The starting design is a 66-residue helical minibinder set against the bacterial RNA polymerase subunit sigma-24.

Target sequence: MTLLSRCKAGDADAWEQLFRERADQVYRWAVLLGLGPADAEDAAQEVFAVAVRRIESCHSDAALGSWLYQITRRVVANYRRTGWLKRALLGKDQLEPAFGKTDHPQTPREIAVRSVLQKLPRAQAEVMVLMEIEGFTREEVADILGIPPGTVASRLRLAKQAFRKHWEELERTAGEMSLSWGQR

Starting binder sequence: MFEKRLSKVIKKFLKSIDDGDRDKAKILLSLLLFFIRIYIRNNGSESSSRLQSLMQKLKEIYNKNQ

The predicted pose of the binder on its target:
């Protein structure tokens, strides 16, 4: 039986496997979409709670990633709409990070990629992540985001240009530190 | 407190218990235990005793109402 079919059958072990395999990914998507670490963890919890309620709307194992991303977009949008008000009224003391520390080590390259993506306009970073990291097709991304495939293509082109610019700046800065260190 | 940030999912778990939806209750229990275990692993020992008690209480609620 596939993971999706087991989840639909109410198999708790299958759901635990899904949580384990996807929790970091959903957390990173929430951060990509603009949430701070504590809010992103809360959003990840809510994403999976929604997933449990709506698993019948996921049509295939191949669609599981895009389906979770669509849930994540919706949950994050709700947090952003209400979260600024909550912080204005209640302050930051209710936003302790619990999860956002890495559950597995990230390489220096993965850290650098994330740093550069955070410098891009959010819409560009989103298309870049979905196509280049997650491997969705242009048509899939167009469907996920509700935009024409031509807009996906042009946004990806701009995202790659911006990414390259910031990546080169990062490499130049790292090279300057190495040259300074090495001249001793 | 981390426990308070679980309150939405705990409410959904308790509702599934009240509704008699055994499958959903077990799945939501697994979700709660998963996030609590990650928090304990990442944030050290001082909160561990409280969170282990919370996990045991949630398991108890599930087992008692099955």
């Amino acid at each position: 039986m596939t993971l999706l079919s087991r989840c639909k059958a109410g198999d708790a072990d299958a759901w635990e496997q899904l949580f384990r395999e996807r929790a970091d990914q959903v957390y990173r998507w929430a951060v990509l979409l603009g949430l701070g670490p504590a809010d992103a963890e809360d959003a990840a919890q809510e994403v999976f709670a929604v997933a449990v309620r709506r698993i019948e709307s996921c049509h295939s194992d191949a669609a599981l990633g895009s389906w979770l991303y669509q849930i994540t977009r919706r949950v994050v949008a709700n947090y952003r709409r209400t979260g600024w008000l909550k912080r204005a009224l209640l302050g930051k003391d209710q936003l302790e990070p619990a999860f956002g520390k890495t559950d597995h080590p990230q390489t220096p390259r993965e850290i650098a990629v994330r740093s550069v993506l955070q410098k891009l306009p959010r819409a560009q970073a989103e298309v870049m992540v979905l196509m280049e990291i997650e491997g969705f097709t242009r048509e899939e991304v167009a469907d996920i985001l509700g935009i024409p495939p031509g807009t996906v293509a042009s946004r990806l082109r701009l995202a790659k240009q911006a990414f390259r610019k910031h990546w080169e700046e990062l490499e130049r800065t790292a090279g300057e530190m190495s040259l300074s260190w090495g001249q001793r | 407190m981390f426990e308070k940030r679980l309150s939405k999912v705990i409410k959904k778990f308790l509702k599934s218990i009240d509704d008699g939806d055994r499958d959903k209750a077990k799945i939501l229990l697994s979700l709660l235990l998963f996030f609590i275990r990650i928090y304990i692993r990442n944030n050290g020992s001082e909160s561990s005793s409280r969170l282990q008690s919370l996990m045991q209480k949630l398991k108890e609620i599930y087992n008692k109402n099955q």

The binder's second helix lays Ile27, Leu31, Phe34 and Phe35 on a largely nonpolar target surface that includes Trp15, Phe19, Phe48 and Val52. From its first helix, Arg5 and Lys12 reach the target's acidic Glu41, Asp42 and Glu46. All structures and binding effects described here are computed, and none has been measured. Each trial alters the incumbent, the best binder so far.

## Trial 1: Position 1

Methionine 1, which has no lasting contact with the target, is changed to serine. The variant is predicted to bind far less strongly than the incumbent. It finds no reliable binding position, a result the contacts do not explain.

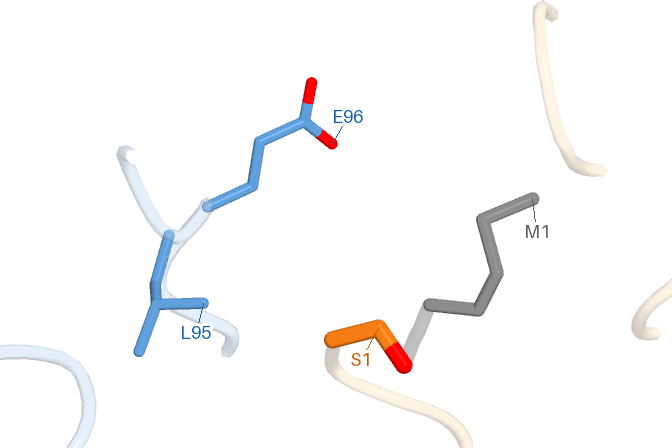
Methionine 1 to serine near target Leu95 and Glu96, with the old side chain gray, the new one orange and target residues blue. Throughout, dashed lines are the polar contacts of just the one model drawn; the text counts only contacts that most of the models share.

## Trial 2: Positions 30 and 42

The substitutions are serine 30 to methionine and asparagine 42 to histidine. Ser30 grazes target Ala12 and Phe19, while Asn42 brushes the target between Ala98 and Asp103. With both made, the incumbent is expected to remain much the better binder. The variant's placement is uncertain. Either larger side chain might crowd the interface.

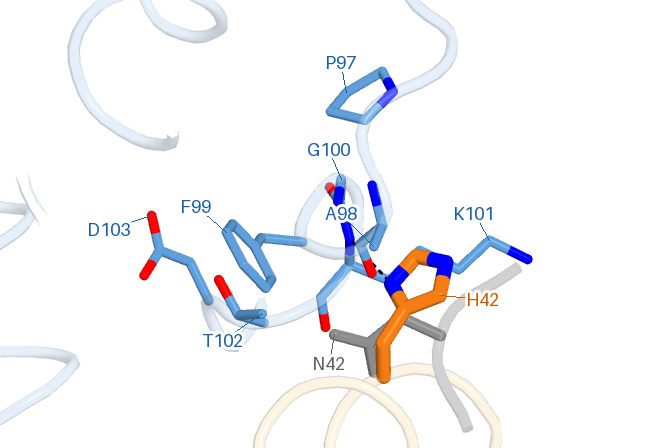
Asparagine 42 to histidine beside target residues Pro97 through Asp103.

## Trial 3: Position 27

Isoleucine 27, nestled against target Gly10, Trp15 and Val52, is changed to phenylalanine. Afterwards, the modelled binder holds on far more loosely than the incumbent. No dependable arrangement emerges, perhaps because a rigid ring cannot fit where the branched isoleucine sits.

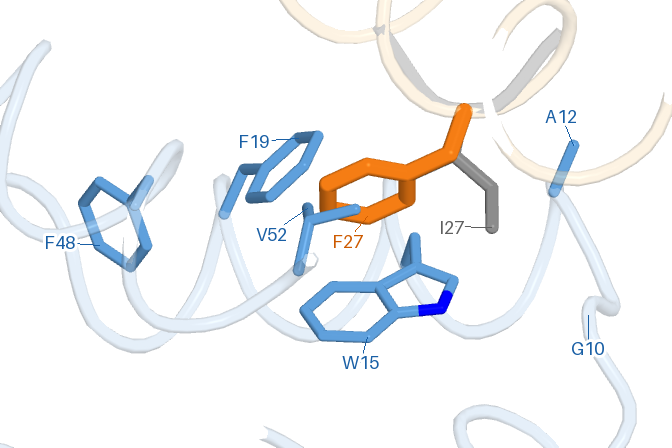
Isoleucine 27 to phenylalanine, overlaid on the incumbent's pose near target Gly10, Trp15 and Val52.

## Trial 4: Positions 2 and 35

This trial takes phenylalanine 2 to leucine and phenylalanine 35 to leucine. Phe2 rests on target Ala98, and Phe35 on target Ala44, Gln45, Phe48 and Phe99. Introducing the pair sharply decreases predicted affinity and leaves the binding position unresolved. Leucine may fill too little space at either site.

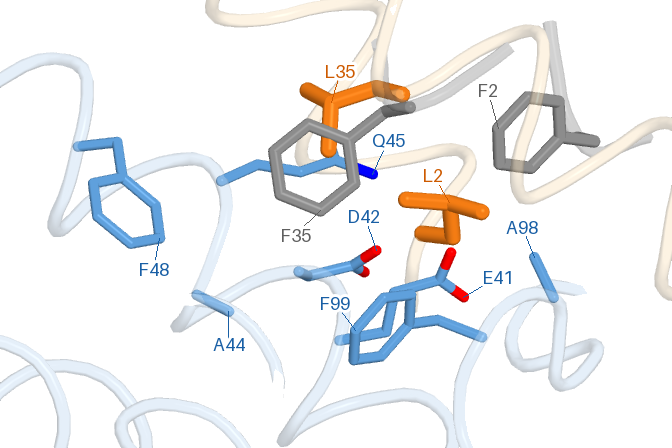
Phenylalanines 2 and 35 to leucine, overlaid on the incumbent's pose near target Phe48, Ala98 and Phe99.

## Trial 5: Positions 1 and 26

The substitutions are methionine 1 to phenylalanine and lysine 26 to arginine. Met1 has no regular partner, and Lys26 leans on target Ala12. Under these changes, the computed interface becomes much weaker. The variant has no trustworthy placement, and the old contacts give no clear reason.

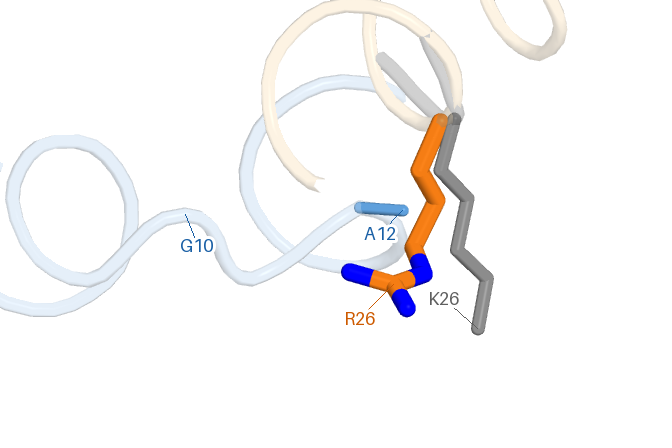
Lysine 26 to arginine, overlaid on the incumbent's pose beside target Gly10 and Ala12.

## Trial 6: Position 5

Arginine 5 is changed to tryptophan. The arginine forms salt bridges with target Glu41 and Asp42 and hydrogen bonds to the target backbone at Ala38 and Glu96. The variant seems, by prediction, to bind far less strongly than the incumbent. It has no settled position, plausibly because a bulky, neutral ring cannot replace that charged network.

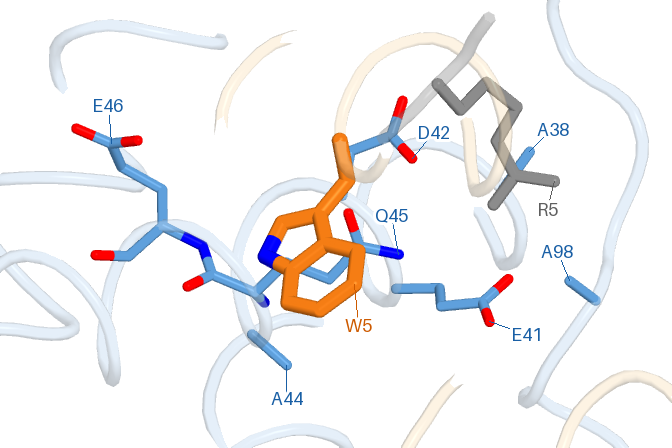
Arginine 5 to tryptophan, overlaid on the incumbent's pose near target Ala38, Glu41 and Asp42.

## Trial 7: Position 12

Lysine 12 is changed to proline. The lysine pairs with target Glu46 but also lies near the positively charged target Arg53. With this substitution, the incumbent is expected to be outperformed, so Pro12 is carried forward.

Pro12 makes no lasting contact, but the binder's Lys8 now packs against target Glu46 and takes over the salt bridge. The likely benefit is keeping that pairing without the repulsion from Arg53. Proline usually disturbs helices, so a local change of shape may also contribute.

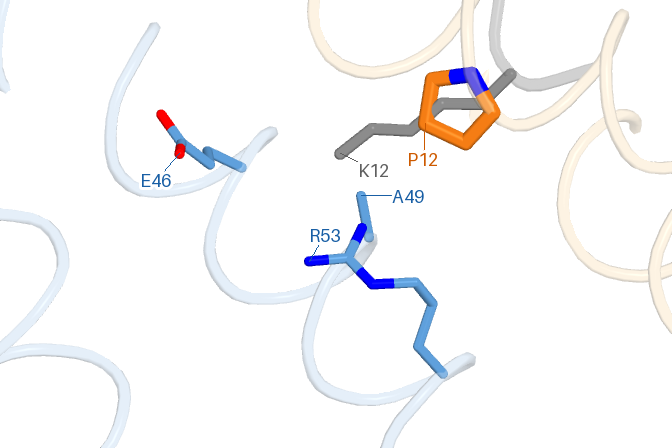
Lysine 12 to proline near target Glu46, Ala49 and Arg53.

## Trial 8: Position 5

Arginine 5, still paired with target Glu41 and Asp42, is changed to serine. The binder is then predicted to hold on more loosely than the incumbent. Ser5 touches and hydrogen bonds to Asp42, but both salt bridges disappear. A small polar residue apparently recovers only part of arginine's contribution.

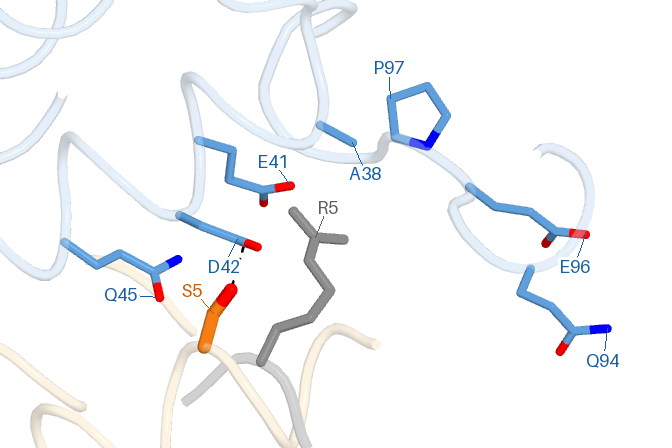
Arginine 5 to serine beside target Glu41 and Asp42.

## Trial 9: Positions 34 and 43

The substitutions are phenylalanine 34 to histidine and asparagine 43 to histidine. Phe34 covers target Phe19, Arg20 and Ala23, while Asn43 now only skims target Ala98. Introducing both greatly lowers computed affinity, and no convincing complex forms. Lost nonpolar packing at 34 is a plausible cause, though this pair cannot establish it.

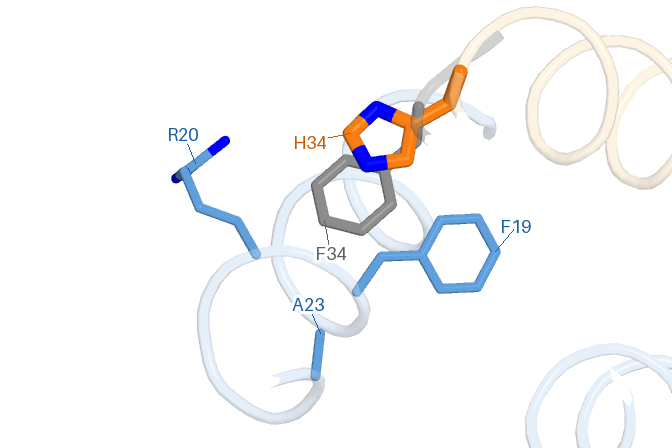
Phenylalanine 34 to histidine beside target Phe19, Arg20 and Ala23.

## Trial 10: Position 35

Phenylalanine 35 to leucine is now tried alone, at the contact with target Ala44, Gln45, Phe48 and Phe99. The predicted interface becomes much weaker, with no reliable placement. Since leucine is also hydrophobic, the site probably needs the ring's size and flat shape.

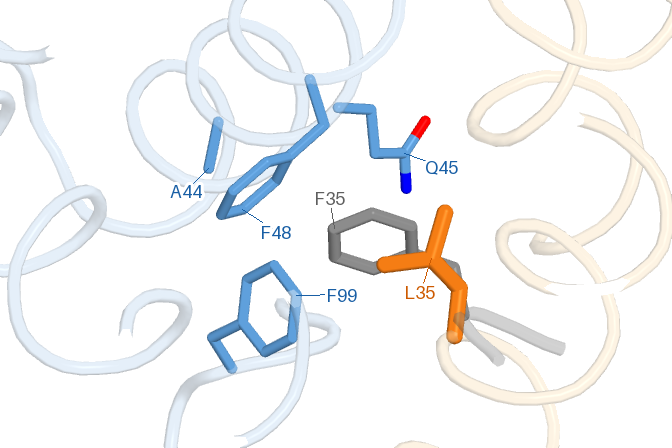
Phenylalanine 35 to leucine among target Ala44, Gln45, Phe48 and Phe99.

## Trial 11: Positions 39 and 41

This trial takes tyrosine 39 to glutamate and arginine 41 to serine. Tyr39 lies against target Ala98, and the binder's Arg41 has no steady partner in the incumbent. The variant appears in the model to bind far less strongly.

Glu39 sits near target Glu41, Ser41 finds no partner, and the binder's Phe35 loses target Ala44. Repulsion between the glutamates is a likely factor, though the substitutions are not separated.

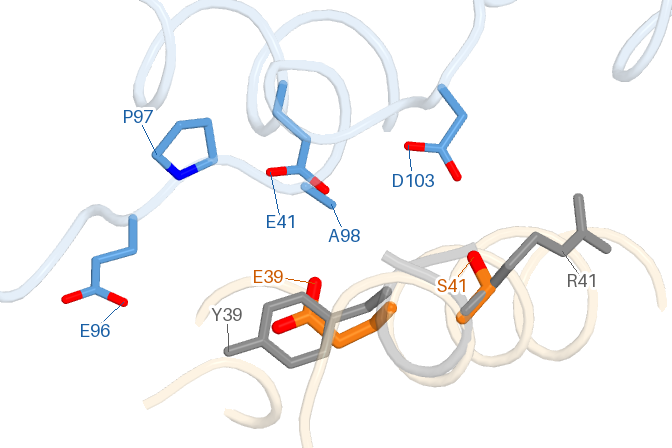
Tyrosine 39 to glutamate and arginine 41 to serine near target Glu41, Ala98 and Asp103.

## Trial 12: Positions 28 and 59

The substitutions are leucine 28 to tyrosine and lysine 59 to glutamate. Leu28 touches target Val52, while Lys59, on the third helix, has no persistent contact. With both made, the variant is predicted to outperform the incumbent and replaces it.

Tyr28 reaches target Ala49 as well as Val52, and Glu59 stays off the interface. The binder's Phe2 gains target Leu95, and its Arg5 gains a salt bridge with target Asp93. Broader packing may help, but neither substitution can be credited alone.

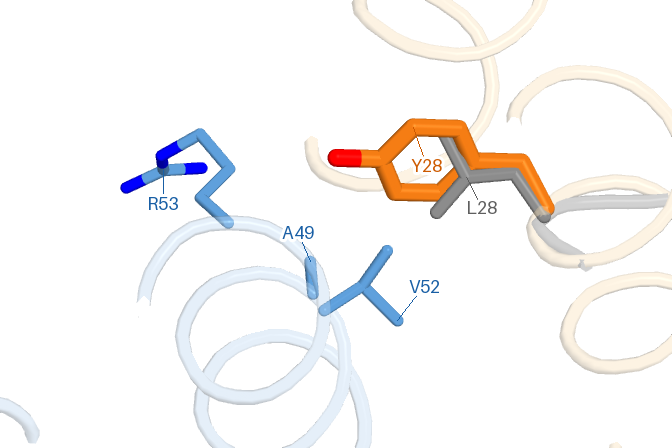
Leucine 28 to tyrosine beside target Ala49, Val52 and Arg53.

## Trial 13: Positions 5 and 8

This trial takes arginine 5 to isoleucine and lysine 8 to tyrosine. Arg5 pairs with target Glu41, Asp42 and Asp93, and Lys8 with target Glu46. Afterwards, the binder's predicted grip is far looser than the incumbent's.

Ile5 touches target Leu95 and makes a backbone hydrogen bond to target Gln45. Tyr8 rests on target Asp42 and Glu46 and hydrogen bonds to target Lys86. These contacts probably cannot offset the lost salt bridges, and the binder's Phe35 also slips off target Phe48.

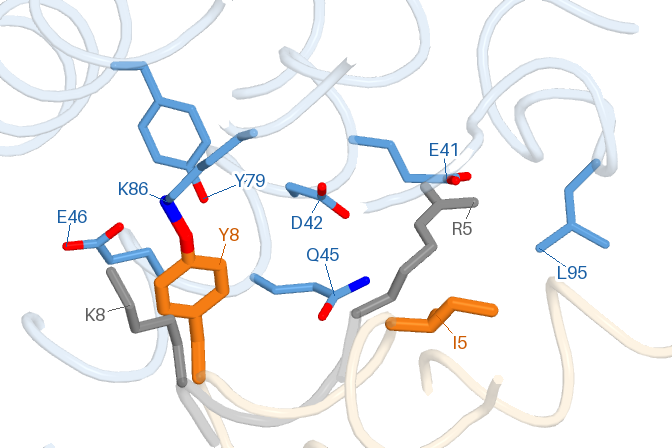
Arginine 5 to isoleucine and lysine 8 to tyrosine near target Asp42, Glu46, Lys86 and Leu95.

## Trial 14: Position 28

Tyrosine 28, lying on target Ala49 and Val52, is changed to glutamate. Introducing it greatly decreases predicted affinity. Glu28 keeps neither contact, and the first helix loses target Asp93 and Leu95. A carboxylate is probably too costly to bury against this nonpolar patch.

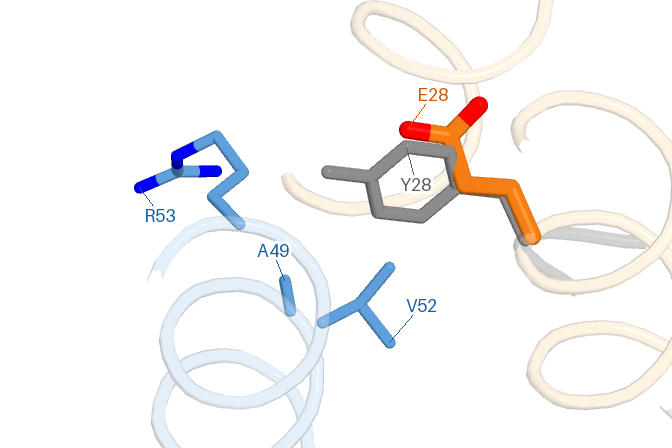
Tyrosine 28 to glutamate near target Ala49, Val52 and Arg53.

## Trial 15: Position 34

Phenylalanine 34 to histidine is tried alone, over target Phe19, Arg20 and Ala23. Under this substitution, the modelled interface becomes much weaker. His34 keeps Phe19 and Arg20 but misses Ala23, and the first helix again loses target Asp93 and Leu95. The smaller, more polar ring seems to cover this surface poorly.

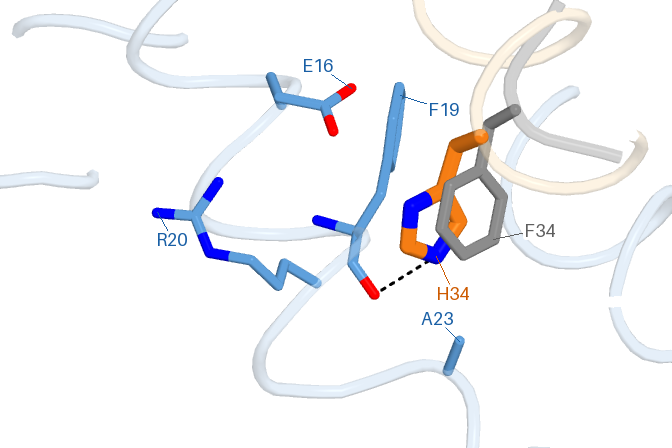
Phenylalanine 34 to histidine against target Phe19, Arg20 and Ala23.

## Trial 16: Positions 6 and 38

The substitutions are leucine 6 to serine and isoleucine 38 to arginine. Leu6 grazes target Gln45, and Ile38 rests on target Phe99. The variant is predicted to bind more strongly than the incumbent, and both substitutions are kept.

Ser6 hydrogen bonds to target Gln45, and Arg38 forms salt bridges with target Asp24 and Glu41. The binder's Arg5 gives up Glu41, and its Phe2 leaves target Leu95. Better matching of polar partners probably outweighs those losses, though each substitution's share is unknown.

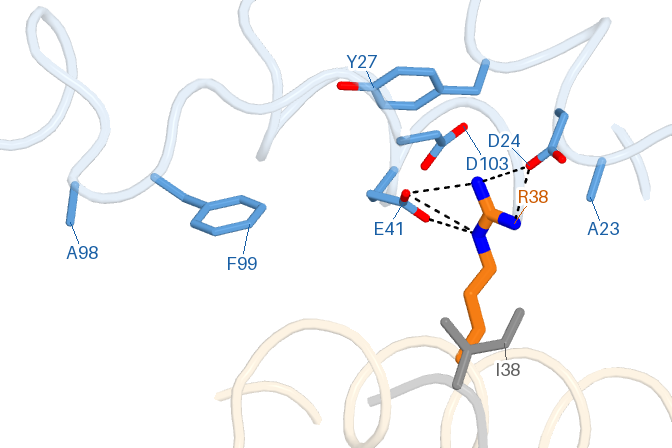
Isoleucine 38 to arginine near target Asp24, Glu41 and Phe99.

## Trial 17: Positions 6 and 28

This trial takes serine 6 to valine and tyrosine 28 to leucine. Ser6 bonds to target Gln45, and Tyr28 now touches only target Val52. With both made, the incumbent is expected to be roughly matched, and it stays.

Val6 has no steady contact, Leu28 keeps Val52, and the binder's Lys8 and Arg38 lose some packing. Unless the effects cancel, neither the serine's hydrogen bond nor the tyrosine's ring is essential.

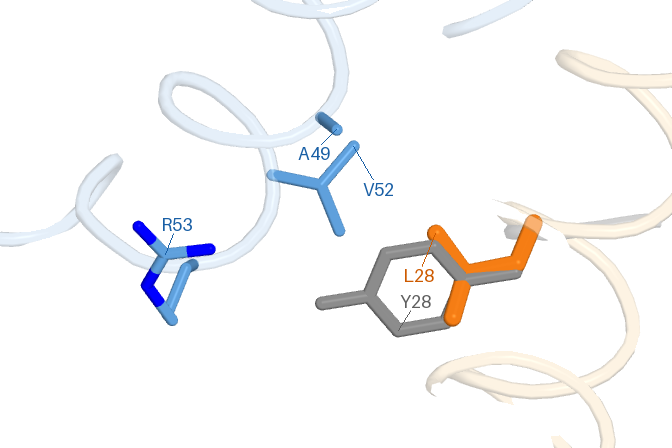
Tyrosine 28 to leucine beside target Ala49, Val52 and Arg53.

## The resulting design

The best design comes from trial 16 and is predicted to bind far better than the start. It carries leucine 6 to serine, lysine 12 to proline, leucine 28 to tyrosine, isoleucine 38 to arginine and lysine 59 to glutamate.

Final binder sequence: MFEKRSSKVIKPFLKSIDDGDRDKAKIYLSLLLFFIRRYIRNNGSESSSRLQSLMQKLEEIYNKNQ

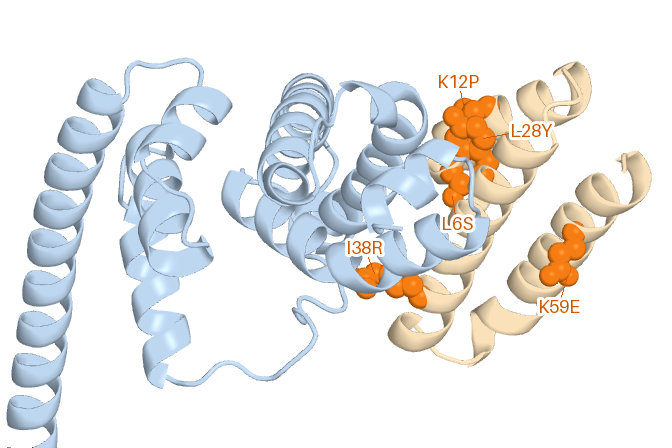
The final complex, with the target pale blue, the binder pale orange and side chains that differ from the start as orange spheres.

The predictions favor a closely fitted hydrophobic core on the binder's second helix: isoleucine at 27 against target Trp15 and Val52, and phenylalanines at 34 and 35 against target Phe19 and Phe48, respectively. Leu31 lies among them but is never varied. Position 28 appears to accept leucine or tyrosine against target Val52.

Around that core, they favor positive side chains facing the target's acids: Arg5 at Asp42, Lys8 at Glu46 and Arg38 at Asp24 and Glu41. The evidence is most direct for Arg5. They argue against a bulky ring at 27, histidine at 34, leucine at 35, glutamate at 28 and, more tentatively, like charges placed near target Glu41 or Arg53.